Q: The target is an RNA polymerase sigma-70 region 4 domain-containing protein, with this sequence: MDTVGAELHAFLIQLGKKPDCVSHKTAHYVEHILHLLSADDEETLLHFYGIFGHRQETLKSLADERKISMEELAAQIAKHLRQLAITPEWQMVKNLIHPQ

The starting nanobody, numbered sequentially along the chain, is: QVQLVESGGGPVEAGGSLRLSCAASGRTDDILQMAWFRQAPGKEREFLSVLDIVLRTTSIADSVKGRFTMSRDPAKITVYLQMNGLKPEDTAVYYCAADTRDSDSNNIYDQDSLDWGQGTQVTVSS

A: Every structure and outcome here is a computed prediction, with no experiment to confirm it.

Q: What does D29K/V54L/R56H do? The binder's D29 rests on target T58, V54 sits against target H9, F48 and I77, and R56 forms a salt bridge with target E71.

A: It is predicted to be strongly deleterious, so the starting design remains the incumbent. No reliable pose emerges. Crowding at position 54 or loss of charge at 56 could contribute, but the substitutions cannot be separated.

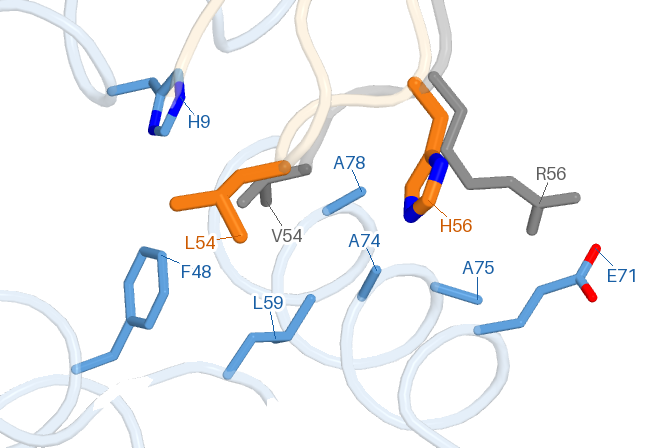
V54L and R56H overlaid on the earlier pose near target H9, F48 and E71, with old side chains gray, new ones orange and target residues blue. Throughout, dashed lines are the polar contacts of just the one model drawn; the description keeps to bonds found in a majority of the models.

Q: What about V54H/L55Q? Next to V54, the binder's L55 lies against target A6, H9 and A78.

A: This variant is predicted to bind far worse, and its placement is uncertain. Both original side chains cover a largely nonpolar helical surface, where polar replacements probably give up water for little return.

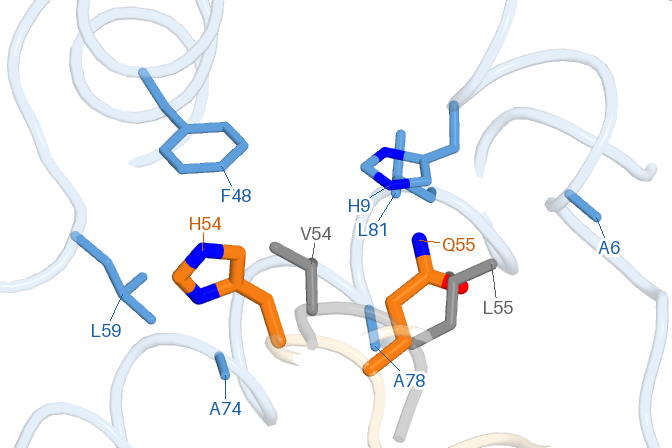
V54H and L55Q overlaid on the earlier pose, beside target A6, H9, F48 and A78.

Q: And D52G/R101F/S103L? Binder D52 hydrogen-bonds to target H9. Binder R101 touches target F48 and Q56, bonds to the F48 backbone and, like S103, makes a backbone hydrogen bond with target K17.

A: Predicted binding is far worse, with no dependable pose. Glycine cannot supply the side-chain bond to target H9, which is one possible cause among these changes.

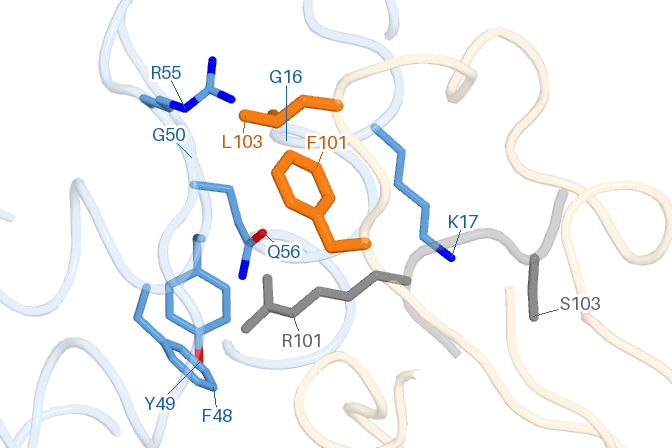
R101F and S103L near target K17, F48, Y49 and Q56.

Q: How does S103N/Y109L fare? Binder S103 has that backbone bond to target K17, while Y109 makes no lasting contact.

A: It is predicted to be beneficial and becomes the incumbent. N103 keeps the backbone bond, L109 stays off the target, and binder R56 loses its salt bridge. These contacts do not explain the gain.

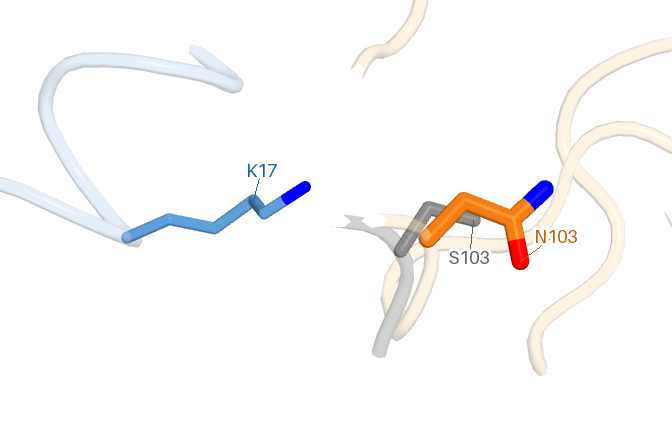
S103N beside target K17.

Q: What happens with R101W alone, replacing the CDR3 arginine that meets target K17, F48 and Q56?

A: The variant is predicted to bind better and is carried forward. Tryptophan spreads across target I13, G16, K17, F48, Y49 and Q56. The arginine's hydrogen bonds go, as does binder N106's bond to target K17, but that lysine gains a salt bridge with binder D99 and a backbone bond with binder T100. The broad indole ring probably covers this partly aromatic surface better than a flexible, charged chain.

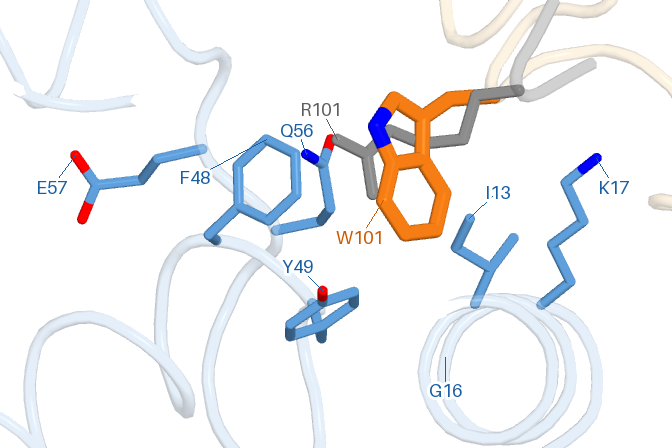
R101W among target I13, K17, F48, Y49 and Q56.

Q: Consider I53V/D99L/N106I. Binder I53 grazes target L59 and A74, D99 pairs with target K17, and N106 touches target I13 and bonds to the backbone of target A10.

A: Together they are predicted to be beneficial, giving a new incumbent. V53 remains peripheral and L99 only brushes target K17, while I106 settles against target Q14 and K18. Binder L32 gains target F48, and W101 adds a backbone bond to target K17. Added nonpolar packing may outweigh the lost salt bridge, though no single substitution can take the credit.

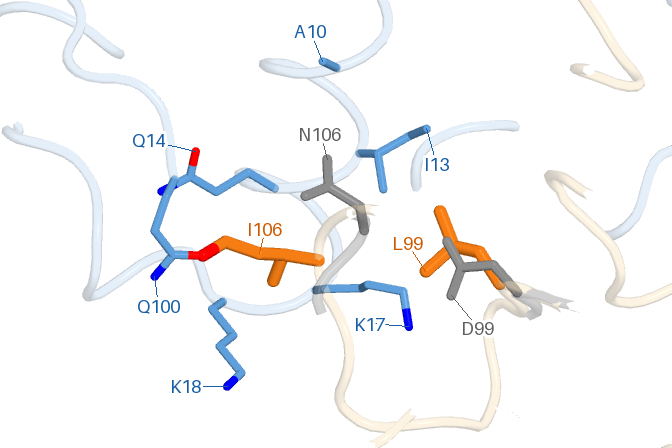
N106I and D99L near target I13, Q14, K17 and K18.

Q: What of D52S/D102S/I106V? Binder D52 bonds to target H9, D102 skims target K17, and I106 contacts target Q14 and K18.

A: This is predicted to bind worse than the incumbent. V106 keeps its partners, but S52 hardly reaches target H9, S102 has no stable contact, and binder W101 loses its backbone bond. Losing the hydrogen bond to target H9 is a plausible cost.

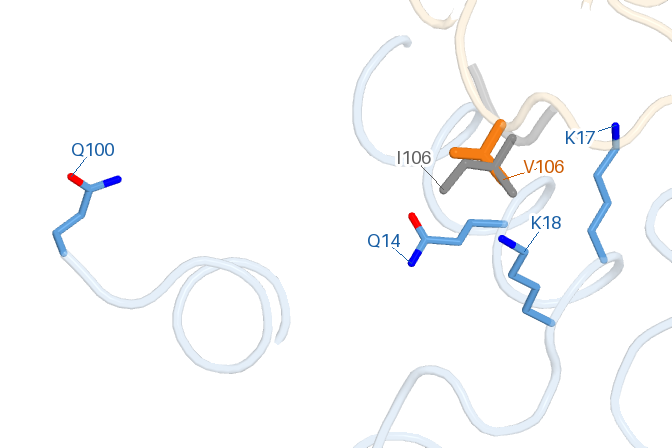
I106V beside target Q14, K17 and K18.

Q: And N103S/I106D/N107S? Binder N103 has a backbone bond to target K17, I106 leans on target Q14 and K18, and N107 lacks a steady partner.

A: The combination is predicted to be deleterious. S103 retains the bond and S107 stays unengaged. D106 keeps only target Q14, forming no salt bridge with the nearby lysines, and binder W101 loses its backbone bond. Target K18 may be better met along its hydrocarbon stem than at its charged tip.

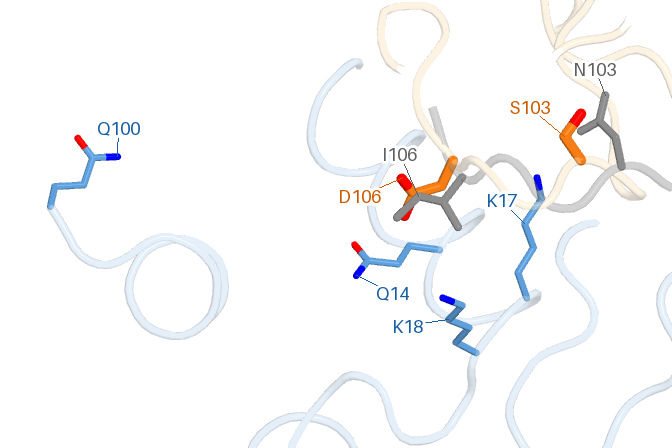
I106D and N103S near target Q14, K17 and K18.

Q: What comes of L32F/I106R? In CDR1, L32 contacts target I13 and F48, while I106 has target Q14 and K18.

A: A large drop in binding is predicted. F32 keeps the leucine's partners, but R106 only skirts target I13, Q14, K17 and K18. Positive charge beside those lysines is a likely liability, although the bulkier F32 may contribute.

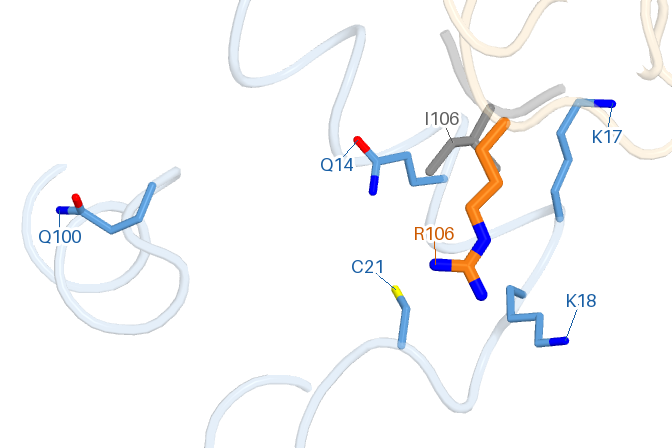
I106R beside target Q14, K17 and K18.

Q: L55G removes the side chain lying on target A6 and H9. What follows?

A: It is predicted to be deleterious. Glycine makes only glancing contact with target A78. Binder V54 now packs there, but apparently cannot make up for the leucine's nonpolar surface. The loop may also become more flexible.

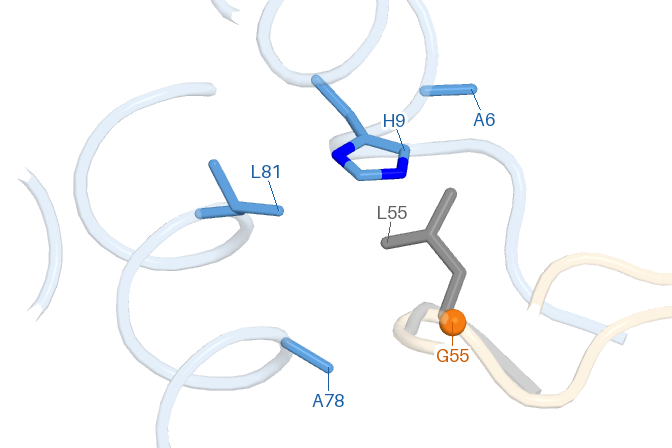
L55G near target A6, H9, A78 and L81.

Q: How about D29Y/L32Y/L99V? In the incumbent, D29 touches target T58 and K60, L32 meets target I13 and F48, and L99 brushes target K17.

A: The variant is predicted to bind far worse. Y29 adds target M70, and V99 stays marginal. Y32 trades target F48 for a hydrogen bond to target K17, while binder W101 loses its own bond to that lysine. An aromatic ring may fit poorly at 32, though neither ring substitution appears alone.

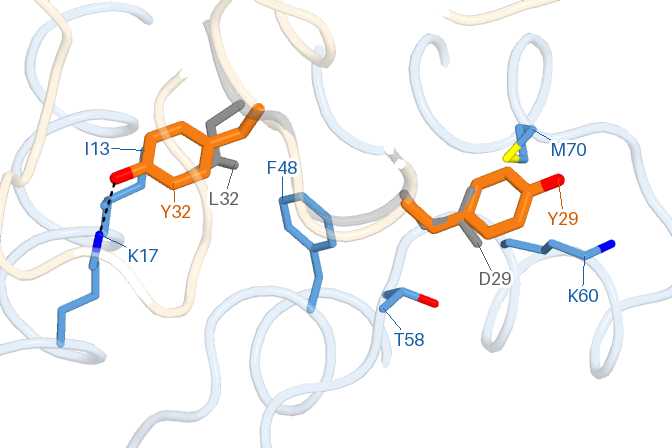
D29Y and L32Y with target I13, K17, F48, T58, K60 and M70.

Q: And D29E, lengthening the acid next to target T58 and K60?

A: That is predicted to be neutral, so the incumbent stays. Glutamate has the same partners and charge, suggesting that the extra length is accommodated without adding anything useful.

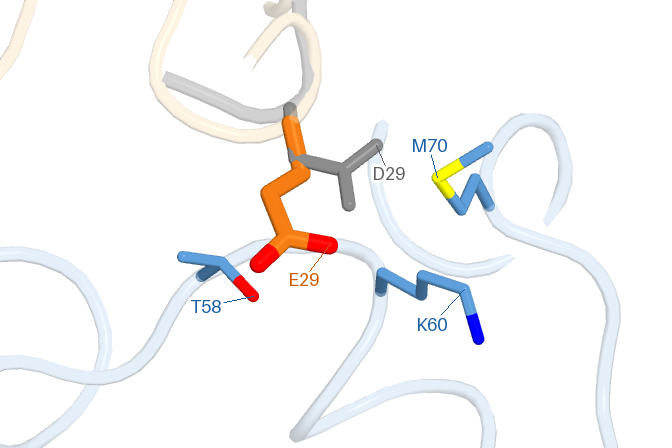
D29E beside target T58, K60 and M70.

Q: What does V54F/T58R/I106N give? Binder V54 nestles against target H9, F48 and I77, binder T58 has no regular contact, and I106 lies on target Q14 and K18.

A: The predicted effect is strongly deleterious, and no trustworthy pose remains. Earlier incumbents accommodate N106, and each variant enlarging V54 loses its pose, so limited room at 54 is a reasonable inference. All of those variants carry other changes, however.

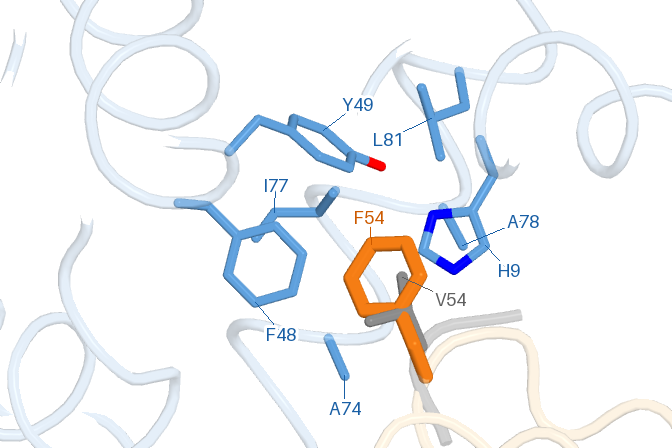
V54F among target H9, F48, I77 and A78.

Q: What about W101D? The tryptophan covers target I13, K17, F48, Y49 and Q56, with a backbone bond to K17.

A: Binding is predicted to be far worse, and the nanobody cannot be placed with confidence. A short, charged side chain presumably cannot replace the ring's broad packing, even with a target lysine nearby.

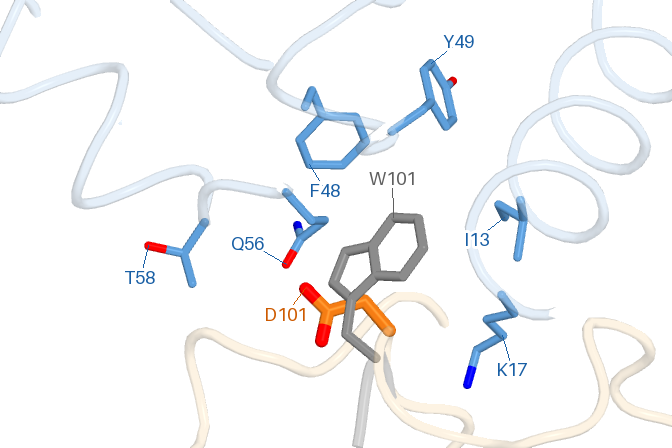
W101D overlaid on the earlier pose, near target I13, K17, F48 and Y49.

Q: Take L55Y/W101Y/D102N. Binder L55 contacts target A6 and H9, W101 spans the patch around target F48, and D102 grazes target K17.

A: This set is predicted to bind worse. Y55 reaches further, adding target G5, A78, L81 and R82 and bonding to the backbone of target V4 and G5, while N102 stays peripheral. Y101 keeps the backbone bond but packs only against target Q56, and binder L32 loses target I13 and F48. The losses around that patch seem to outweigh the new contacts at 55.

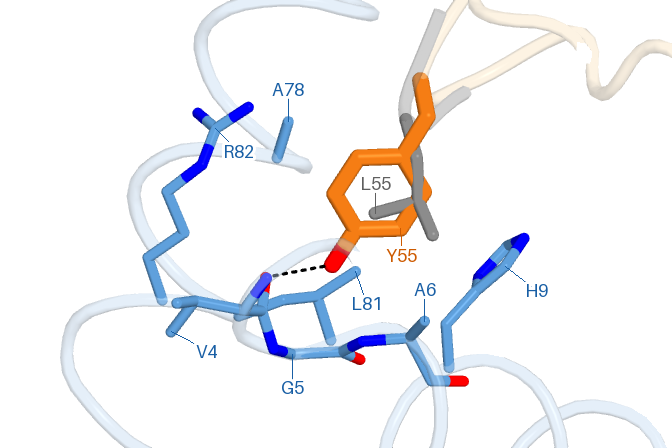
L55Y with target V4, G5, A6, H9, A78, L81 and R82.

Q: And L99P/N103S/I106V? Binder L99 lightly touches target K17, N103 has a backbone bond to it, and I106 rests on target Q14 and K18.

A: It is predicted to be strongly deleterious. S103 keeps its bond, but P99 leaves the target, V106 shifts to target I13, and binder S105 loses a backbone bond to target K17. Proline restricts backbone geometry and may reshape CDR3.

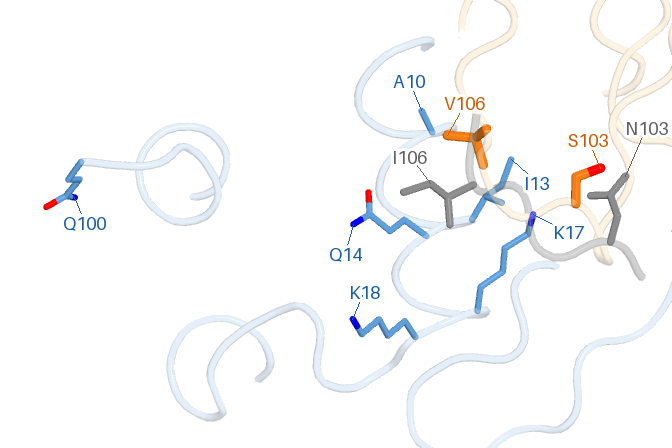
I106V and N103S near target I13, Q14, K17 and K18.

Q: L99F/I106V also replaces the leucine by target K17 and the isoleucine on target Q14 and K18. How does it compare?

A: The pair is predicted to be neutral and is not kept. F99 lies against target I13 and K17, V106 holds only target K18, and binder L32 loses target F48. Gains and losses may cancel. Valine at 106 is tolerable here, which points toward the other substitutions in earlier variants containing it.

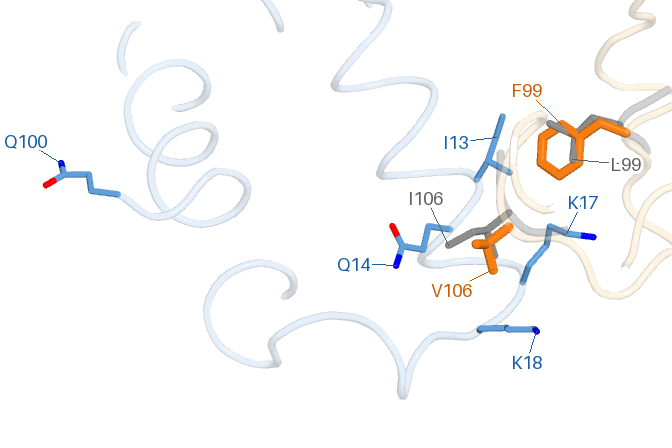
I106V and L99F beside target I13, Q14, K17 and K18.

Q: What does L55K do at the contact with target A6 and H9?

A: Lysine is predicted to be strongly deleterious, leaving no well-defined pose. Burying a charge on this mostly nonpolar surface probably costs more than removing the side chain, consistent with the smaller penalty for glycine.

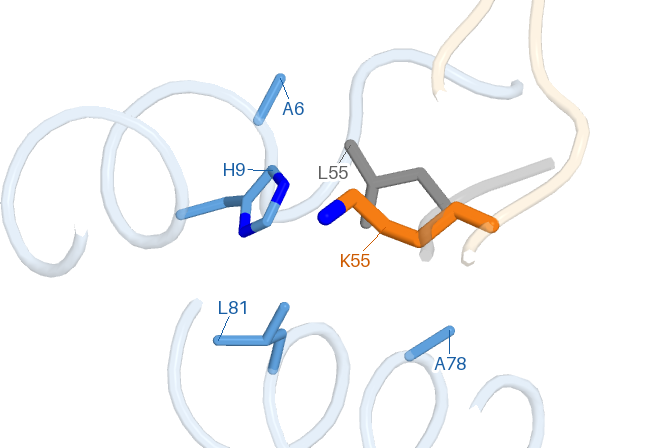
L55K overlaid on the earlier pose, near target A6, H9, A78 and L81.

Q: And V53F/R56T/N103E? Binder V53 skims target L59 and A74, R56 again pairs with target E71 and touches target A75, and N103 has its backbone bond to target K17.

A: The variant is predicted to bind worse. F53 only grazes target A74, T56 makes no stable contact, and E103 keeps the backbone bond. Binder L32 loses target F48, and W101 its bond to target K17. The missing salt bridge may contribute, though the S103N/Y109L variant improves despite losing it.

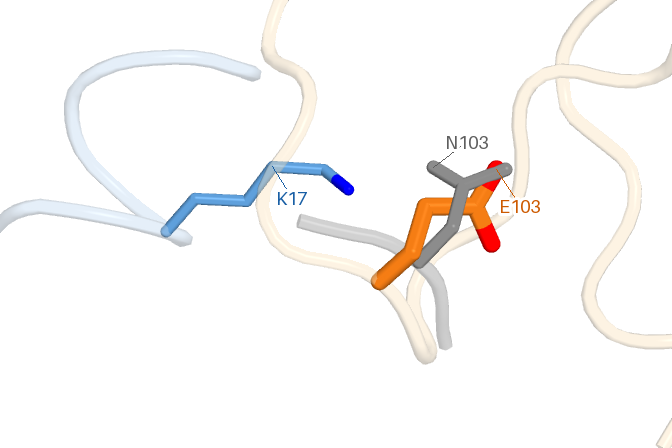
N103E beside target K17.

Q: Which design is best overall?

A: The incumbent carrying I53V/D99L/R101W/S103N/N106I/Y109L, which is predicted to bind far better than the start and has a confidently modelled interface.

Its sequence is: QVQLVESGGGPVEAGGSLRLSCAASGRTDDILQMAWFRQAPGKEREFLSVLDVVLRTTSIADSVKGRFTMSRDPAKITVYLQMNGLKPEDTAVYYCAALTWDNDSINILDQDSLDWGQGTQVTVSS

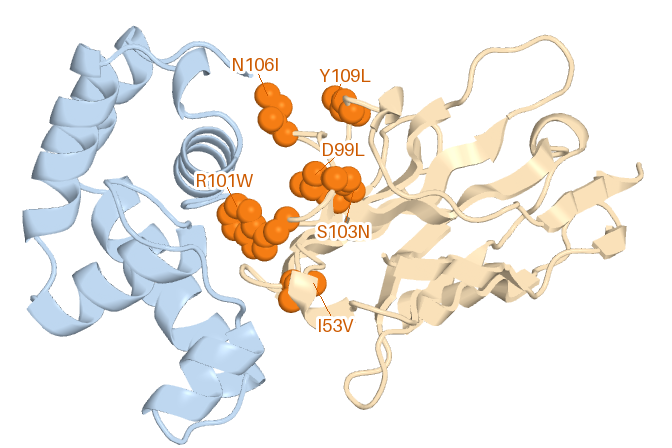
The final complex, with the target pale blue, the binder pale orange and side chains that differ from the start as orange spheres.

Q: What does this target want from a binder?

A: The predictions favor well-fitted nonpolar side chains, supported by hydrogen bonds. The clearest evidence, from single substitutions, is for tryptophan at binder position 101, covering target I13, K17, F48, Y49 and Q56, and leucine at 55, against target A6 and H9.

Combined substitutions suggest a compact valine at binder position 54 against target H9, F48 and I77, leucine at 32 against target I13 and F48, and isoleucine or possibly valine at 106 beside target K18. The favored design also keeps binder D52 bonded to target H9, binder R56 paired with target E71, and a CDR3 shape that lets T100, W101, N103 and S105 make backbone bonds with target K17. Either acidic residue serves at binder position 29.

The predictions disfavor lysine or glycine at binder position 55 and aspartate at 101. Less certainly, they argue against larger residues at 54, aromatic rings at 32, either charge at 106, proline at 99 and giving up D52.